Designing a nanobody against SepF

The target is the cell division protein SepF from Synechococcales, possibly a single domain of it: MFASQYSPLEIVLLKPERIEEMEQAVQWLQRHSTVVVDMALLDDSNAQRFIDFLSGAVWSLDGSIQRVSDEVIVAAPMAIRLTSGSEAETEI

The starting nanobody, numbered sequentially rather than by an antibody scheme, is: QLQLVESGGGLVQAGGSLRLSCTASGSISNAGWFRQGPGKEREFVAYIALRTGVTYYADSVKGRFTISRDNAKNTLYLQMNSLKSEDTAVYYCAAGEDWASGDRVWGKGTRVTVSS

Modelled complex:
């Protein structure tokens, strides 16, 4: 079954414990999933590196990335628009 | 208000090299290069996160292009080696003041033409 061909849009929730999990986050994004990452279990250095790697992948896919809180970020592929809660906002 | 100015474009023969520059008027955190070839949509080329130096490249340029920066000059570079006719495009610098906002400022572009 080809999930990306026939599946609705997916939102993948991640709470990485190790920096190596950044590659899995990028793989989900490359498969057109939206990724929510809670970085609470990473130290500051690894959290920053995770953010930067995911941001690079977002740039490569013409997607978008936004901070939800100090420890939580959302990255989305091009087809998904991220909108702030109180006001509609379009990011391309 | 952040402004980006590209330079370094020109005419070069296939197999040649060229270095593009992009100077920013203010603080940036994430930056990169995009290009738009004749009759094509704009596509990603290279990215650098300025705090960590993390880089990310399009598969089509990996191993041939290198993004770098000079903090003292607030300038980004794109070193382009082993140029192919497919690299012919207008190259745009892009940068954001905050990686998390998703807002990017774009330069006006610099033209690169690769001839046989």

Nothing here rests on binding measurements; the structures and outcomes are all predictions.

The first design changes the binder's tyrosine 47 to arginine, arginine 51 to lysine and arginine 104 to alanine, and scores far below the starting nanobody. Originally, Tyr47 lies across Ser55, Gly56 and Trp59 on a target helix and hydrogen-bonds to the backbone of its Asp52, while Arg51 meets target Gln48 and Arg104 meets Trp59. The variant has no reliable pose, so its contacts cannot tell us which change matters.

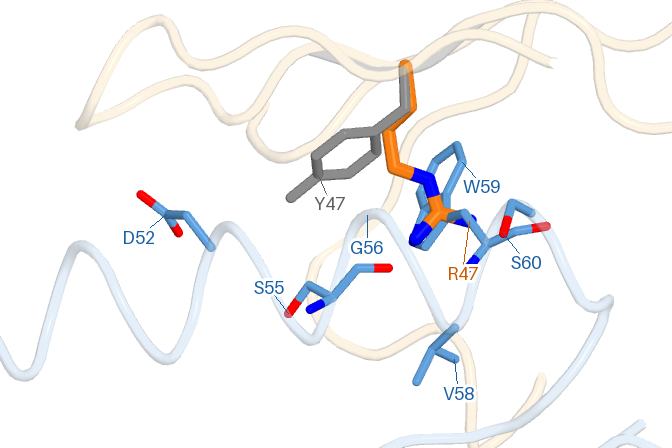
Tyrosine 47 to arginine, overlaid on the earlier pose, with the old side chain gray, the new one orange and target residues including Asp52 and Trp59 blue. These views use one predicted model apiece and draw its polar contacts as dashes; some don't hold up in repeat predictions, and the text doesn't count them.

Changing leucine 50 to isoleucine in the starting nanobody is predicted to be beneficial, and this becomes the best design so far. Neither side chain holds a steady contact with SepF, but binder Asn30 now rests against target Trp59. The branching of isoleucine close to the backbone may adjust the neighboring loops indirectly.

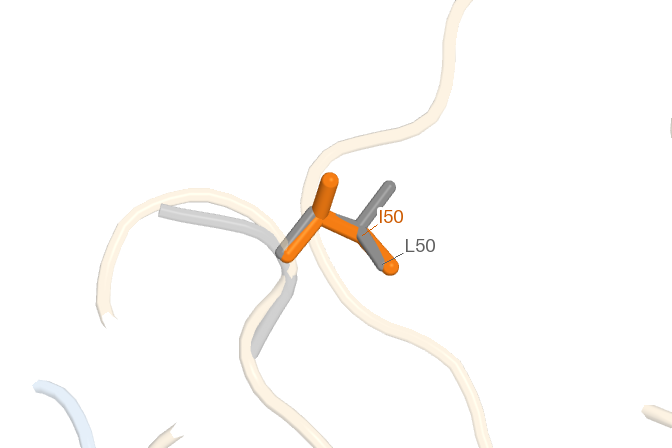
Leucine 50 to isoleucine, with no target residue near enough to show.

With Ile50 in place, glycine 32 to valine and tyrosine 47 to glutamate together underperform badly in silico. Gly32 only grazes target Trp59 beforehand, and the variant cannot be placed with confidence. Putting a carboxylate where a ring lies near the target's acidic Asp52 is plausibly costly, though the valine could contribute too.

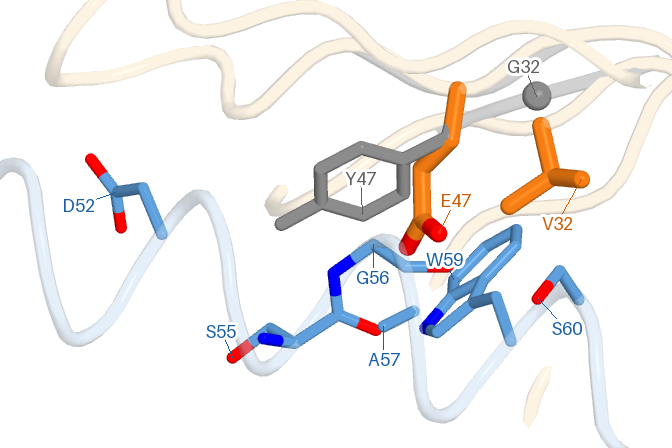
Glycine 32 to valine and tyrosine 47 to glutamate, overlaid on the earlier pose beside target Asp52, Gly56 and Trp59.

The next design changes only alanine 49 to leucine, and the modelled interaction gets much weaker. Both residues touch target Asp52, but with leucine, binder Thr52 loses its packing and hydrogen bond to that aspartate, and Tyr47 comes off target Ser55. The larger side chain seems to crowd out its neighbors, so alanine stays.

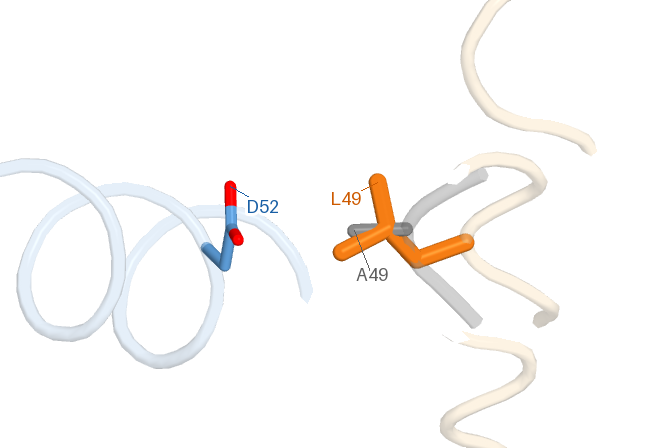
Alanine 49 to leucine beside target Asp52.

Pairing glycine 32 to aspartate with glycine 96 to histidine scores far below the best design so far. Asp32 has no lasting target contact, and His96 merely brushes target Trp59, which loses its packing against binder Phe34, Phe44 and Ala94. Added bulk or charge probably disturbs the hydrophobic pocket around that indole.

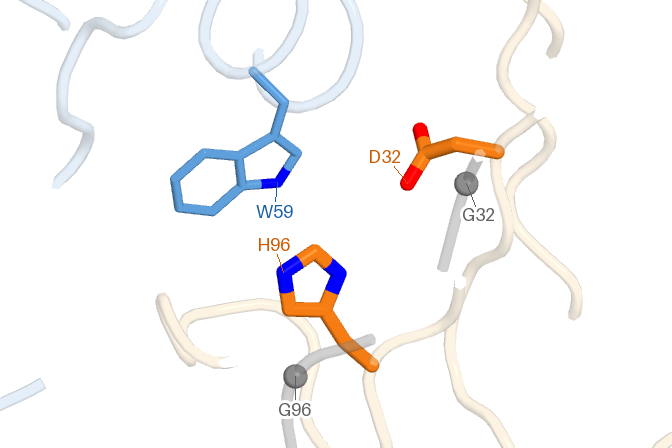
Glycine 32 to aspartate and glycine 96 to histidine around target Trp59.

Changing tyrosine 47 to glutamate along with alanine 49 to phenylalanine is predicted to be strongly deleterious. No dependable pose emerges. From the old contacts, one would suspect both the loss of the ring along the target helix and crowding at its Asp52.

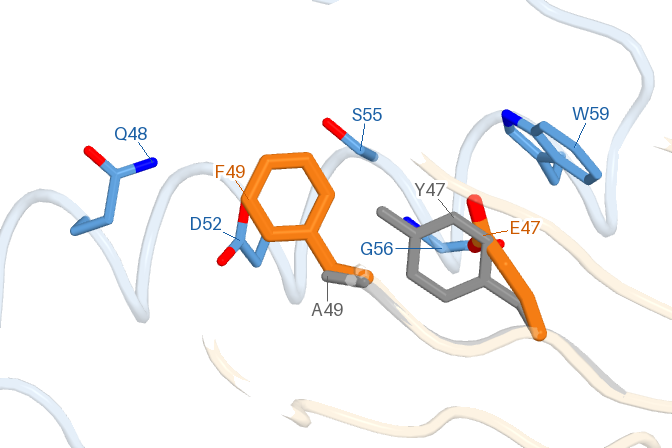
Tyrosine 47 to glutamate and alanine 49 to phenylalanine, overlaid on the earlier pose near target Gln48, Asp52 and Trp59.

A design combining alanine 31 to glycine, alanine 100 to glutamate and aspartate 103 to asparagine outperforms the best design so far in silico, and all three changes are kept. Where Ala100 only skims Ile65 and Gln66 on a target strand, Glu100 lies against target Arg67 and hydrogen-bonds to its backbone. Position 31 still just grazes target Trp59, and position 103 has no steady contact either way. A longer, acidic side chain beside an arginine is an attractive explanation, but it is not tested alone.

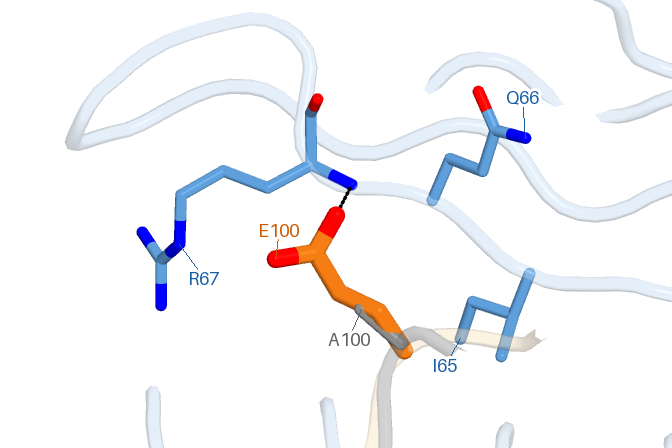
Alanine 100 to glutamate beside target Ile65, Gln66 and Arg67.

With asparagine 30 to phenylalanine, tyrosine 47 to methionine and alanine 95 to methionine, the modelled interaction gets much weaker. Phe30 keeps the contact with target Trp59, while Met95 finds no steady partner. Met47 reaches target Gly56 and Trp59 but gives up Ser55 and the bond to the Asp52 backbone, having no hydroxyl to donate. Binder Trp99 also trades target Arg67 for Ser55, and a new hydrogen bond from binder Tyr56 to target Gln30 apparently does not compensate.

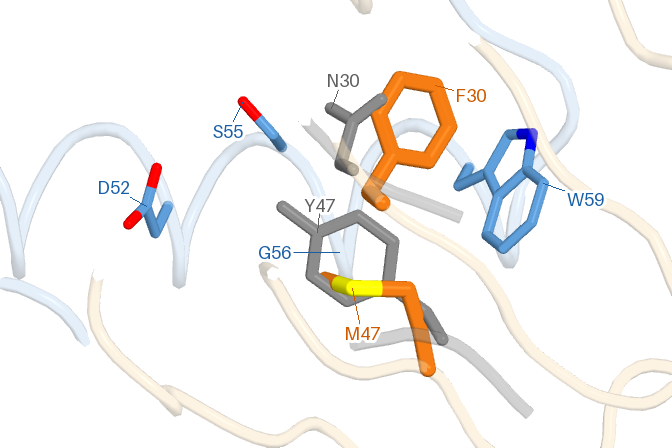
Tyrosine 47 to methionine and asparagine 30 to phenylalanine, with target Asp52, Ser55, Gly56 and Trp59.

Asparagine 30 to valine together with aspartate 98 to serine scores above the best design so far and replaces it. Val30 sits against target Trp59 as asparagine does, position 98 remains without a steady contact, and Tyr47 gains a hydrogen bond to target Ser55. A compact nonpolar group may suit the indole better than an amide, although either change could be responsible.

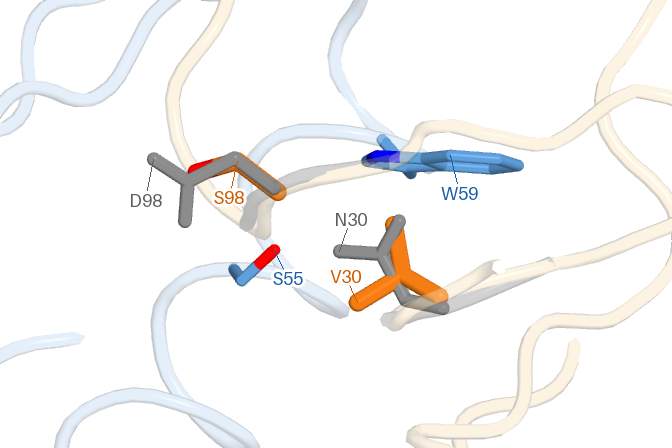
Asparagine 30 to valine and aspartate 98 to serine, with target Ser55 and Trp59.

On this background, tyrosine 47 to tryptophan with serine 101 to isoleucine underperforms by a wide margin in silico. The pose shifts, and Trp47 bonds to the backbone of target Gly56 instead of to Asp52 and Ser55. Ser101 pairs backbone to backbone with target Ile65 and touches Ser64, whereas Ile101 lies against target Trp59 and Asp62. The bulkier pair appears to unsettle the fit on both helix and strand.

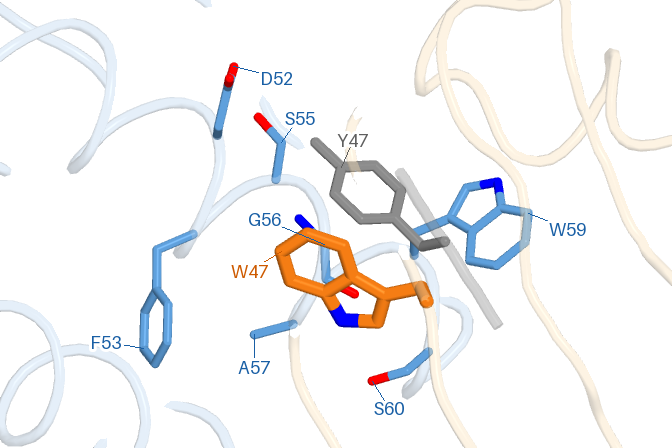
Tyrosine 47 to tryptophan, with target residues including Asp52, Phe53, Gly56 and Trp59.

Tyrosine 47 to leucine, threonine 52 to serine and glutamate 100 to proline are jointly predicted to be highly deleterious. In a shifted pose, Leu47 retains only target Gly56, and Ser52 loses threonine's hydrogen bond to target Asp52. Position 100 moves from target Gln66 to Ile65, and binder Ser101 loses its backbone pairing, perhaps because proline constrains the loop.

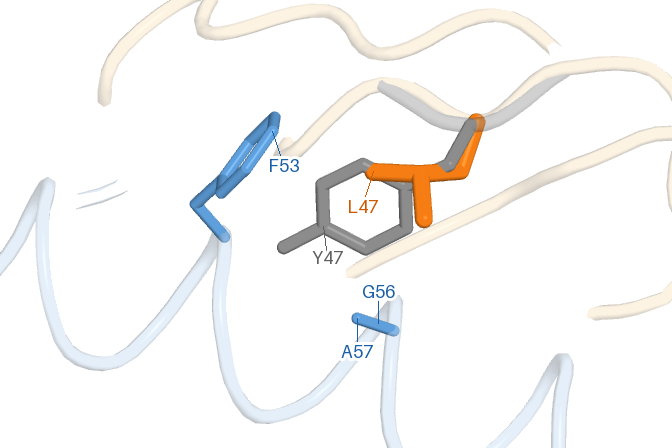
Tyrosine 47 to leucine near target Phe53, Gly56 and Ala57, with the old binder overlaid on the new pose.

Another design changes glycine 32 to alanine, tyrosine 47 to arginine and arginine 104 to leucine, and scores far below the best design so far. Ala32 and Leu104 both contact target Trp59, but the binder shifts and its Val30 and Phe44 lose that residue. Arg47 hydrogen-bonds to target Ser60 and the Gly56 backbone, farther along the helix than tyrosine's partners. These new bonds seem a poor substitute for the original fit.

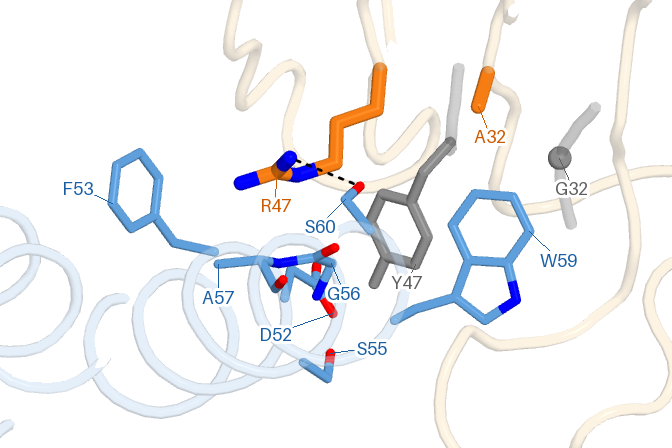
Tyrosine 47 to arginine and glycine 32 to alanine, with target residues including Gly56, Trp59 and Ser60.

Changing arginine 51 to aspartate is predicted to be roughly neutral, and the best design so far stands. Although Arg51 touches target Gln48 in the starting complex, it has no steady contact by this stage, and neither does aspartate. That probably explains why even a charge reversal is tolerated.

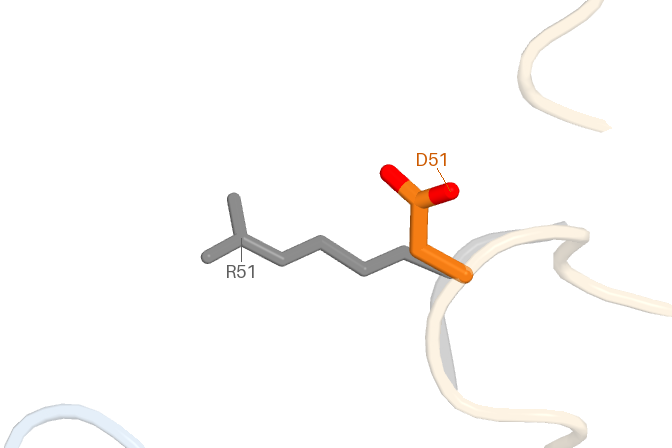
Arginine 51 to aspartate, with no target residue near enough to show.

When tyrosine 47 to phenylalanine is combined with threonine 52 to alanine and glutamate 100 to aspartate, the modelled interaction gets much weaker. Phe47 still covers target Ser55, Gly56 and Trp59, but removing the hydroxyls at binder positions 47 and 52 removes their hydrogen bonds to the helix. Asp100 keeps target Gln66 and adds a bond to the Arg67 backbone. This suggests that the ring alone is insufficient, though the changes cannot be separated.

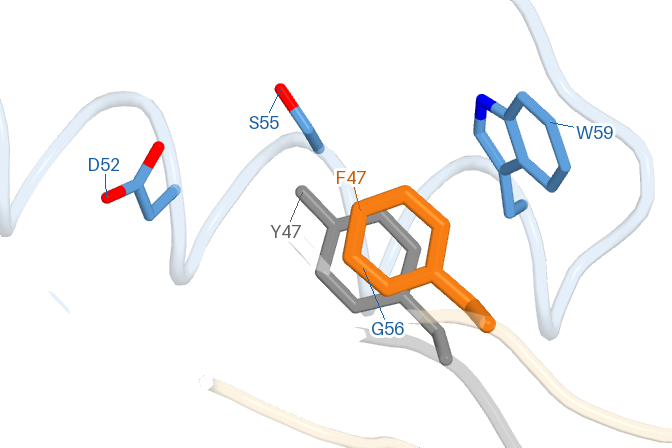
Tyrosine 47 to phenylalanine against target Asp52, Ser55, Gly56 and Trp59.

Valine 30 to tryptophan with glycine 31 to aspartate greatly underperforms the best design so far in silico. Trp30 extends beyond target Trp59 to Ser55 and Gly56, while Asp31 makes no steady contact. Other contacts appear too, but Tyr47 loses its bond to target Ser55, and binder Trp99 leaves target Gln66 and Ile73. The large ring may gain its surface by displacing better-placed neighbors.

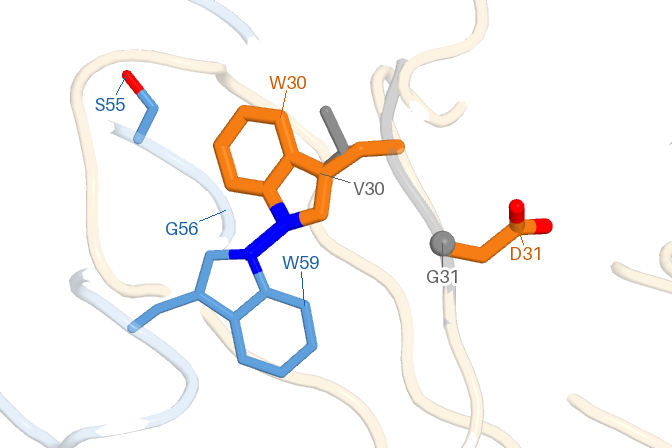
Valine 30 to tryptophan and glycine 31 to aspartate near target Ser55, Gly56 and Trp59, with the old binder overlaid on the new pose.

On its own, glycine 32 to isoleucine is predicted to be strongly deleterious. Isoleucine presses against target Trp59, which glycine hardly reaches, but binder Phe34 and Phe44 lose the indole and Tyr47 loses its bond to target Ser55. Glycine's likely contribution is the room it leaves for the tryptophan.

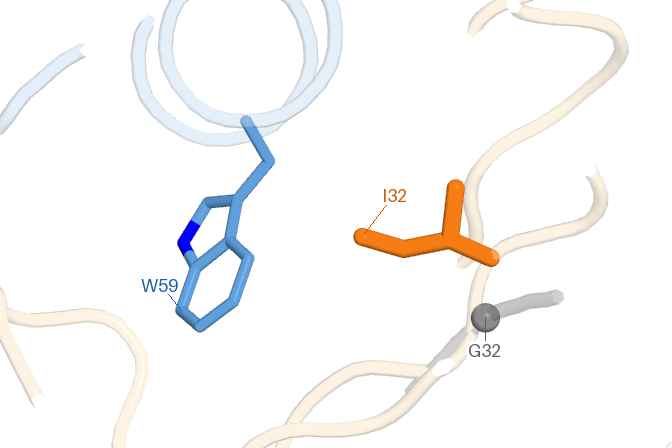
Glycine 32 to isoleucine beside target Trp59.

The best design overall carries asparagine 30 to valine, alanine 31 to glycine, leucine 50 to isoleucine, aspartate 98 to serine, alanine 100 to glutamate and aspartate 103 to asparagine. It scores far above the starting nanobody, with a confidently predicted interface, and its sequence is: QLQLVESGGGLVQAGGSLRLSCTASGSISVGGWFRQGPGKEREFVAYIAIRTGVTYYADSVKGRFTISRDNAKNTLYLQMNSLKSEDTAVYYCAAGESWESGNRVWGKGTRVTVSS

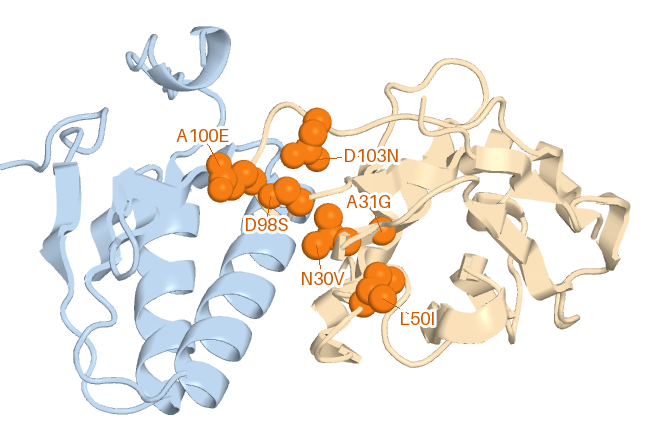
The whole final complex, with SepF pale blue, the nanobody pale orange and side chains that differ from the start as orange spheres.

The predictions favor a binder that surrounds SepF's Trp59 while holding both its helix and the nearby strand. Binder Val30, Phe34, Phe44, Tyr47, Ala94 and Arg104 provide a largely nonpolar pocket for the indole, with Gly32 leaving space. Along the helix, they favor a hydroxyl-bearing ring at binder position 47, a small alanine at 49 and a threonine at 52 to bond with target Asp52, supported by packing from binder Val54 and Tyr56. On the strand, the binder's large aromatic Trp99, its Glu100 and the backbone pairing of its small Ser101 engage target Ser64 through Arg67.

The clearest thing to avoid is bulk at binder positions 32 and 49, where single changes are predicted to be very costly. Every design replacing Tyr47 or placing an aromatic ring at position 30 also scores far lower, though always alongside other changes. In these models, an extra contact is not worth having if it costs the Trp59 pocket or the hydrogen bonds to the target's Asp52 and Ser55.